# Editing an antibody Fv against ApaG

The starting design was an antibody Fv that lay across the strands of the bacterial protein ApaG, its heavy chain reaching a short helix and both chains meeting a loop.

Target: MANQNQNDIKISANAFYLPDQSDEDNDQYVFAYTIKITNLGATAVKLISRHWIITDSEGKVQEVRGVGVVGEQPELKPGESFEYTSGSSLETSVGTMRGTYQMQRADGSRFDATIPEFTLSVPRVLH

Starting design: VH: EVQLVQSGAEVKKPGASVKVSCKASGYNFTDSTIHWVRQAPGQGLEWIGGIIIEYGLPFYRRKFQGRVTMTADTSTSTVYMELSSLRSEDTAVYYCARLDKWFSGAFDYWGQGTLVTVSS VL: DVQVTQSPSSLSASVGDRVTITCRSSQSITDGNGNYYLSWYLHKPGKAPQLLIYEVSKRESGVPDRFSGSGSGTDFTLTISSLQPEDFATYYCQQSEGDATTFGQGTKVEIK

Predicted complex (target, then binder):
Amino acid sequence: MANQNQNDIKISANAFYLPDQSDEDNDQYVFAYTIKITNLGATAVKLISRHWIITDSEGKVQEVRGVGVVGEQPELKPGESFEYTSGSSLETSVGTMRGTYQMQRADGSRFDATIPEFTLSVPRVLH
Amino acid sequence: EVQLVQSGAEVKKPGASVKVSCKASGYNFTDSTIHWVRQAPGQGLEWIGGIIIEYGLPFYRRKFQGRVTMTADTSTSTVYMELSSLRSEDTAVYYCARLDKWFSGAFDYWGQGTLVTVSS
Amino acid sequence: DVQVTQSPSSLSASVGDRVTITCRSSQSITDGNGNYYLSWYLHKPGKAPQLLIYEVSKRESGVPDRFSGSGSGTDFTLTISSLQPEDFATYYCQQSEGDATTFGQGTKVEIK
């Protein structure tokens, strides 16, 4: 099997709106997001690269591909977690992020770990 | 005018911890993000991490994860960086810096720097 | 690992010279909308770094117009059109791309 199922890599995400770094008058909405990656498998894996799909509420898609995360390619032993925070921007006040991490096993084989879709949203104030 | 004023120089032995402060003034501190950057003797600038003040949410370069803690005190407009398990290679000038209001990735205001010396 | 490499590592120059420093990223550094988050700093011993250029080519307030930035993709340039006595310093580029901030190793500009 070339792909590791989701039971072996657990990924969670939380997003935060950053009004001080946004320019709402020019349709720039900036978010921070914290990702926690846990290796639930029996052998070590290494995060090689990331692929993000970022969709705004008008259906405009951004794709981001990059080596590692936060300048690193962490290796996760069984039971080990890695947590990081990064930023993203949208042209609308609501959107989503999803994607994959390209992972490598000790034998050099590779697989994708799925990043579950999560929402980026400006908090609403109801009057 | 924006100012970031850091605590004074520190001399530490290997294995100790150091806590550097960065007091901000002249802008809305709570809405900002503060980063930390260091420069070892004869070396270039090295990013350590940052903290989103409003959420008290730190993020660290992996190299420092487990040894660094960043916190903020909004009542005094002060950010703290604590680095533990010090080694001689941690000898550096440590800077705090403000992320620009526009999300540009640039640091527009810097503290004066804090020299931390680790020697036996 | 994202790497940012400056060239040259050092140079000697005279007042009035045109100086060019390059910064190369190991991968393209756009945010997916075509925006590049690359900045340049001036750093003198005993002083805090000073922002010169942000977003590739935008000059920070108070920075003289002899400083200019250009580039795209993986290759970026800082140009000093006529070097002044106060410009002898070390220059750093900085790449920021969503979840990473990386400085180049620095370029020292020395008096000839």

Heavy-chain Y55, L57 and I52 covered target F16 and L18, while heavy-chain D31 and T33 met the helix at target D20 and Q21. Heavy-chain F103 rested on target V30, and light-chain A100 on target V70. Numbering is sequential along each chain. All structures and binding changes were computed, and none was checked by measurement.

## Trial 1: heavy-chain D31N / light-chain G98R

In the D31N/G98R variant, predicted binding was far weaker than in the starting design. Heavy-chain D31 had lain against target D20, and light-chain G98 had grazed target S86 and G87. Arginine may not fit where glycine sat, but the variant could not be placed reliably, so the cause remained uncertain.

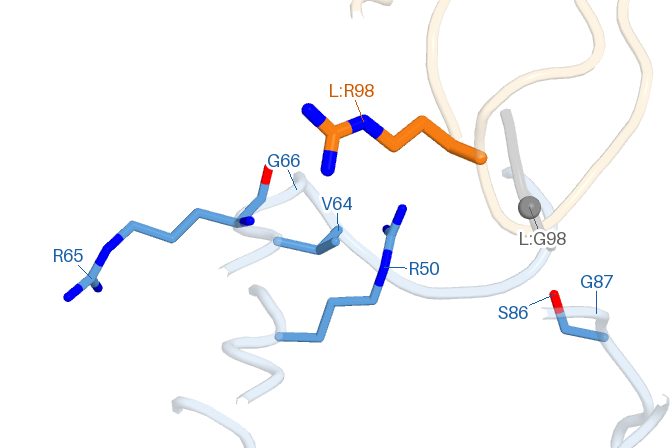
Light-chain G98R, overlaid on the earlier pose near target R50, S86 and G87, with the old side chain gray, the new orange and the target blue. Throughout, dashed lines are the polar contacts of just the one model drawn; the discussion ignores those that don't recur across predictions.

## Trial 2: heavy-chain E54R / light-chain T30S

E54R/T30S greatly improved predicted binding and became the working design. In CDR-H2, E54 had only brushed target P19, whereas arginine settled against it. Removing a negative charge near target D20 probably helped too. Light-chain position 30 made no steady contact before or after, which suggests, without proving, that arginine mattered more.

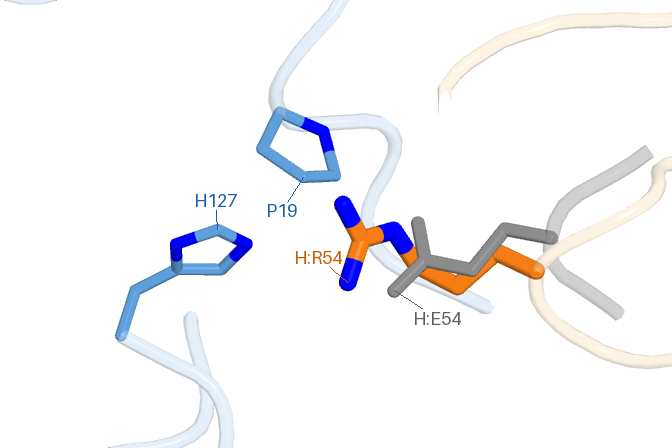
Heavy-chain E54R with target P19 and H127.

## Trial 3: heavy-chain T33F / light-chain V56I

According to the model, T33F/V56I increased binding, and both edits were carried forward. Heavy-chain T33 had no steady contact in the working design, but phenylalanine reached target L18 and Q21, plausibly burying more nonpolar surface. Heavy-chain R54 also gained a salt bridge to target D20. Light-chain position 56 stayed out of contact.

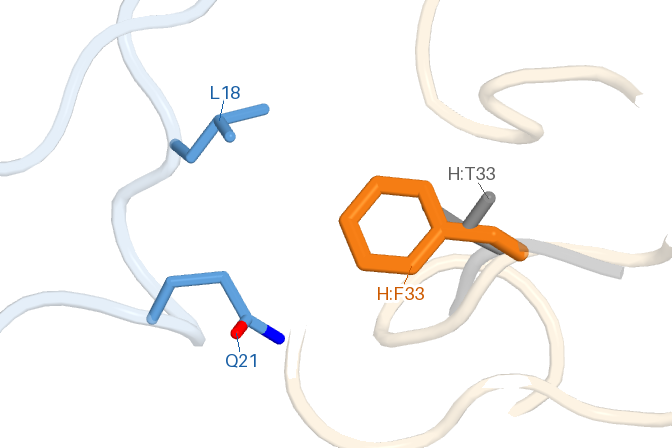
Heavy-chain T33F with target L18 and Q21.

## Trial 4: heavy-chain R54E/Y55L

With R54E/Y55L, modelled engagement faded sharply, and the pair was dropped. Glutamate replaced the salt bridge to target D20 with a likely repulsion. Leucine touched target F16 and L18 but lost tyrosine's contact with target Y17, including the hydrogen bond to its backbone. The whole pose also shifted.

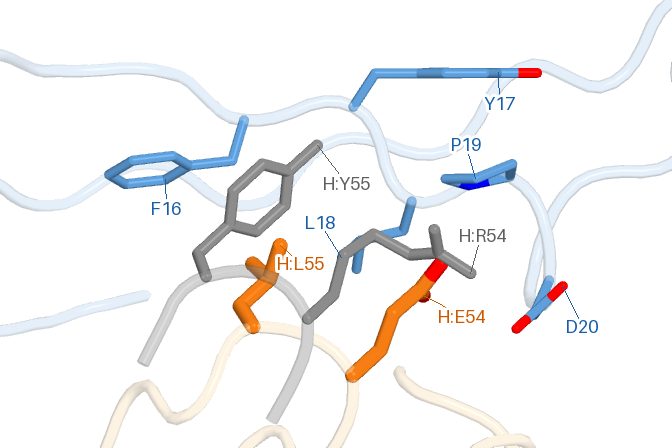
Heavy-chain R54E/Y55L with target F16 through D20.

## Trial 5: heavy-chain L57I/D100R

The L57I/D100R variant was expected to bind less strongly and was set aside. Isoleucine preserved the contact with target F16. In CDR-H3, however, D100's backbone hydrogen bond to target Q21 disappeared, and arginine found no steady partner, perhaps because it altered the loop's conformation.

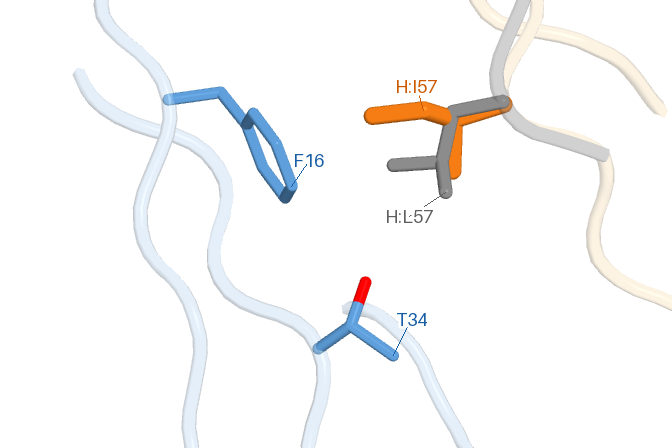
Heavy-chain L57I with target F16 and T34.

## Trial 6: heavy-chain D31K / light-chain D31Y

In this variant, the computed association was stronger, and both edits joined the working design. Heavy-chain D31 had held a negative charge beside target D20. Lysine kept that contact without the like charge, a plausible benefit, and its backbone hydrogen-bonded to target Q21. Neither residue at light-chain position 31 made steady contact, and some light-chain contacts elsewhere were lost.

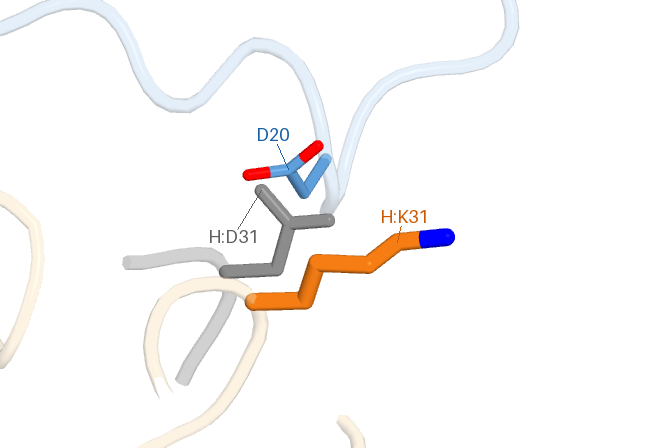
Heavy-chain D31K with target D20.

## Trial 7: heavy-chain K31N/F103H

K31N/F103H greatly reduced predicted binding and was discarded. Asparagine stayed against target D20 but lost the backbone hydrogen bond to target Q21. Heavy-chain F103 had spread over target V30, G87, S88 and S89, while histidine merely skimmed V30. That strand surface seemed to suit the larger, less polar ring.

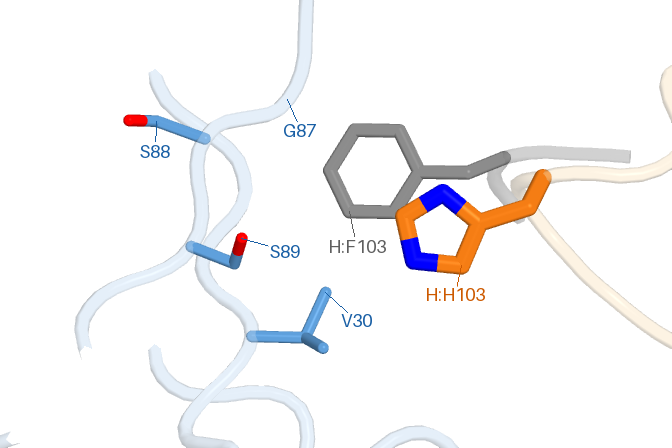
Heavy-chain F103H with target V30 and G87 through S89.

## Trial 8: heavy-chain L57Y / light-chain E97D

In the model, L57Y/E97D decreased binding, so the working design stood. Tyrosine retained the contact with target F16 and added hydrogen bonds to target T34 and E83, while aspartate preserved the salt bridge to target R50. Neighboring heavy-chain Y55 lost target L18, but otherwise the contacts did not explain the decline.

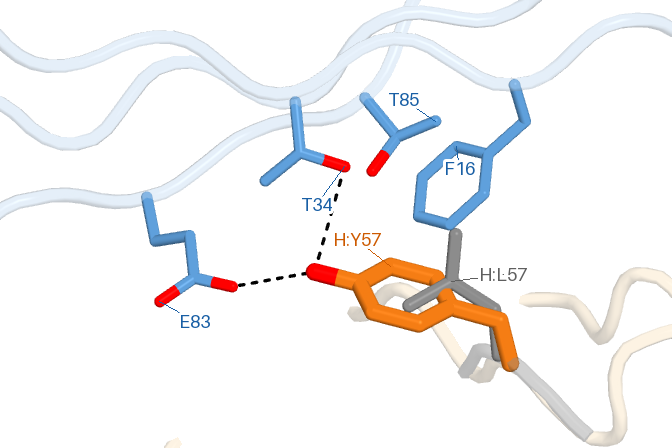
Heavy-chain L57Y with target F16, T34, E83 and T85.

## Trial 9: heavy-chain R54D/F103H

Predicted engagement fell steeply with R54D/F103H, and neither edit was kept. Aspartate gave up arginine's contact with target P19 and its salt bridge to D20. Histidine rested on target V30 but again lost G87 through S89. Both losses were plausible causes, and the trial could not separate them.

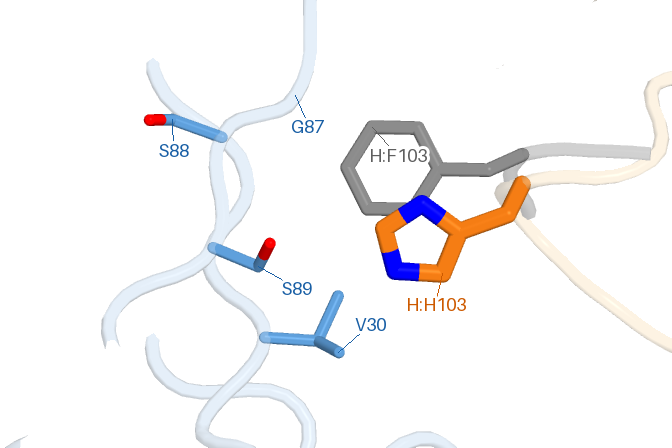
Heavy-chain F103H beside target V30, G87, S88 and S89.

## Trial 10: heavy-chain I52F / light-chain Q27L

The I52F/Q27L variant was predicted to bind far less strongly and was dropped. Heavy-chain I52 had lightly touched target L18, A32 and T85. Phenylalanine pressed against target F16 and T85, but heavy-chain R54 and F59 lost their hold on target P19 and T85, respectively, suggesting crowding. On the light chain, leucine could not reproduce glutamine's hydrogen bond to the backbone of target V67.

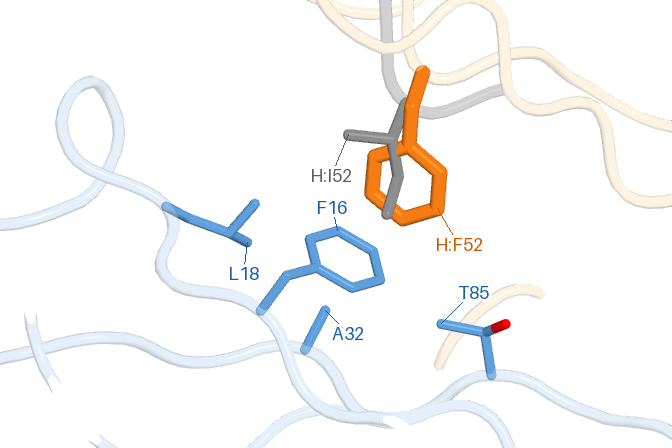
Heavy-chain I52F with target F16, L18, A32 and T85.

## Trial 11: heavy-chain W102I / light-chain Y36S

In the W102I/Y36S variant, modelled binding was weaker than in the working design, which was retained. Isoleucine kept both the packing and the backbone hydrogen bond with target Q21, but lost target S86 and G87, presumably lacking the reach of tryptophan's broad ring. Light-chain position 36 had no steady contact in either form.

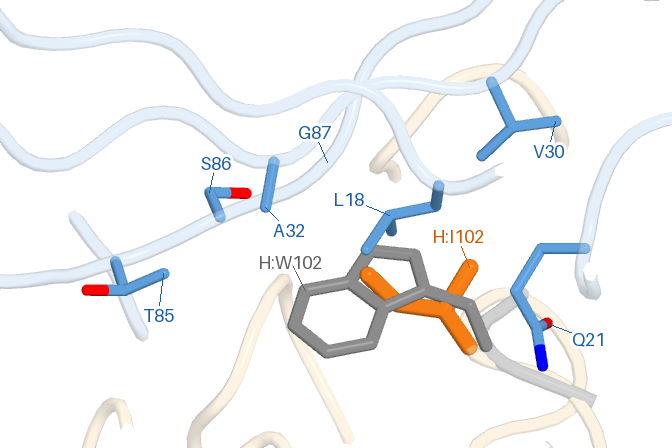
Heavy-chain W102I with target residues including Q21, S86 and G87.

## Trial 12: heavy-chain F33R / light-chain S30M

F33R/S30M reduced computed binding by a wide margin and was not kept. Arginine lost phenylalanine's contacts with target L18 and Q21, suggesting that a flexible, charged side chain was a poor substitute for the ring. Light-chain position 30 remained peripheral, with methionine just brushing target R65.

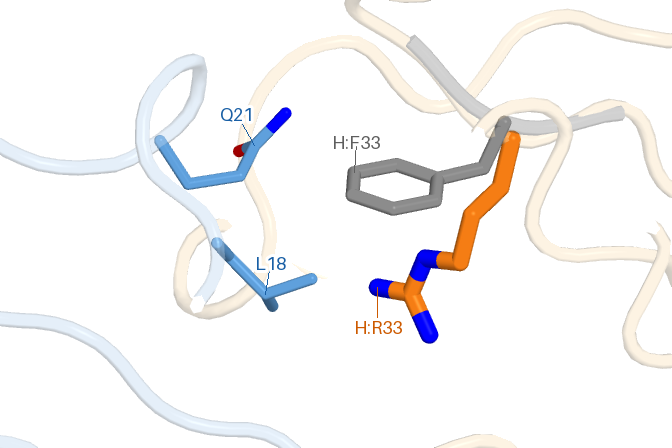
Heavy-chain F33R with target L18 and Q21.

## Trial 13: heavy-chain F33V / light-chain A100L

According to the model, F33V/A100L greatly decreased binding, and the pair was discarded. Valine was apparently too short to reach target L18 and Q21, and heavy-chain K31 and D100 also lost their backbone hydrogen bonds to that glutamine. Light-chain L100 kept target V70 and added G71, but the extra contact did not rescue the variant.

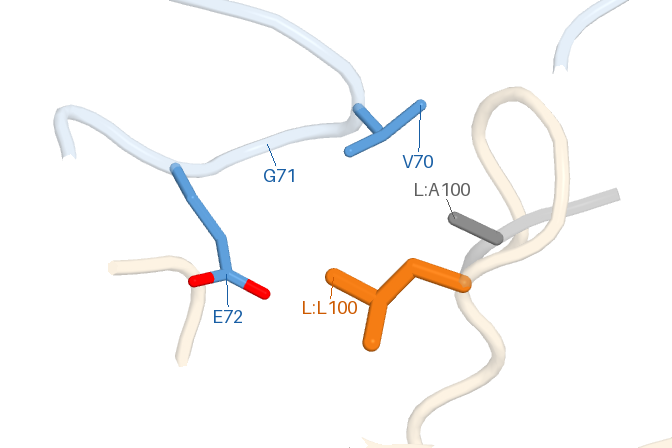
Light-chain A100L with target V70, G71 and E72.

## Trial 14: heavy-chain K101G / light-chain D99M

With K101G/D99M, predicted engagement weakened, leaving the working design unchanged. Methionine traded aspartate's glancing contacts with target V70, T85 and S86 for a firmer one with T85. Heavy-chain position 101 only grazed target Q21 either way, but adjacent D100 lost its backbone hydrogen bond to that residue. Glycine may have loosened CDR-H3.

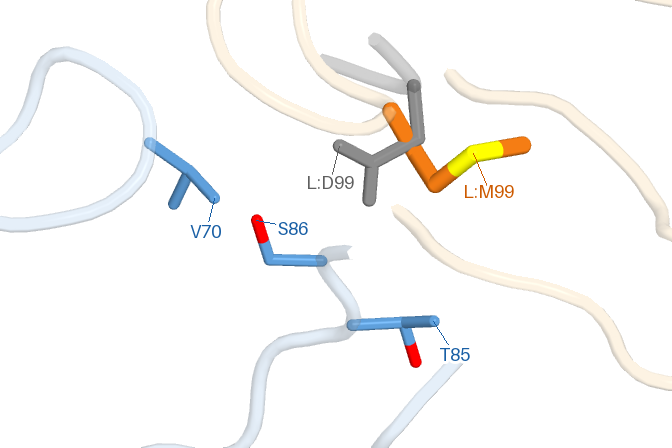
Light-chain D99M with target V70, T85 and S86.

## Trial 15: heavy-chain F33H / light-chain N33Y

The F33H/N33Y variant was expected to bind much less strongly and was set aside. Histidine, though aromatic, did not hold target L18 and Q21, perhaps because it is more polar. Light-chain N33 had hydrogen-bonded to target Q62, S88 and S89; tyrosine lay against Q62 and S89 but made none of those bonds.

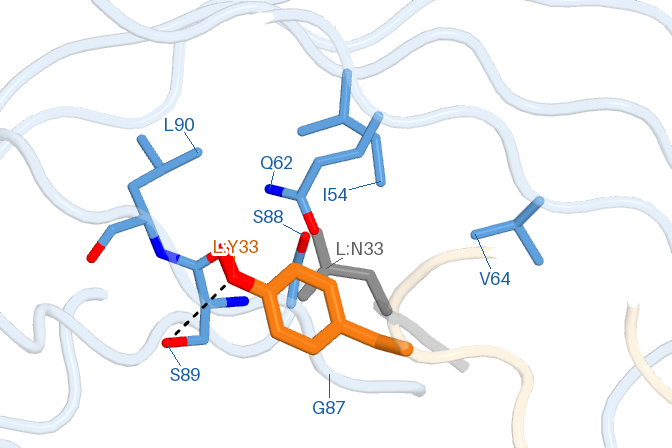
Light-chain N33Y with target residues including Q62, S88 and S89.

## The final design

The best design came from trial 6 and was predicted to bind far better than the start, with a confidently modelled interface. It carried heavy-chain D31K/T33F/E54R and light-chain T30S/D31Y/V56I.

Final design: VH: EVQLVQSGAEVKKPGASVKVSCKASGYNFTKSFIHWVRQAPGQGLEWIGGIIIRYGLPFYRRKFQGRVTMTADTSTSTVYMELSSLRSEDTAVYYCARLDKWFSGAFDYWGQGTLVTVSS VL: DVQVTQSPSSLSASVGDRVTITCRSSQSISYGNGNYYLSWYLHKPGKAPQLLIYEISKRESGVPDRFSGSGSGTDFTLTISSLQPEDFATYYCQQSEGDATTFGQGTKVEIK

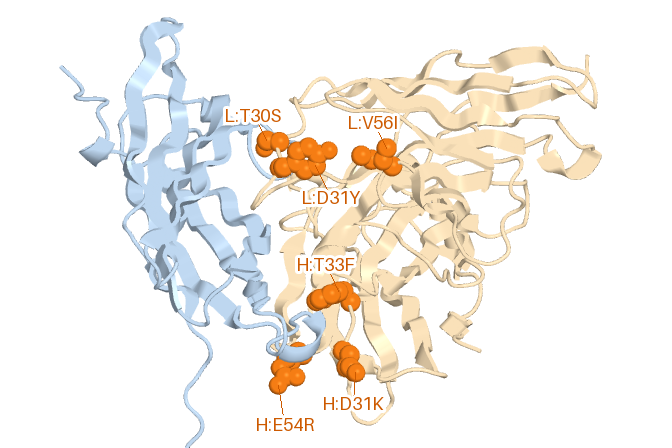
The final complex, with the target pale blue, the binder pale orange and side chains that differ from the start as orange spheres.

## What ApaG wants from a binder

Because edits came in pairs, these preferences are inferences. Around the target's L18 to Q21 stretch, the predictions favored phenylalanine at heavy-chain 33 and positive residues at heavy-chain 31 and 54, near target D20. Over the strands, they favored heavy-chain Y55, W102 and F103 as broad aromatic contacts, with aliphatic I52 and L57 beside them. On the light chain, they favored keeping Q27 and N33 for hydrogen bonding, E97 opposite target R50, and small residues at 98 and 100.

The predictions argued against acids near target D20, smaller or more polar replacements for the aromatics, and changes that cost backbone hydrogen bonds to target Q21. Added bulk also deserved caution, since several variants gained contacts at the edited site, lost established ones elsewhere and were predicted to bind more weakly.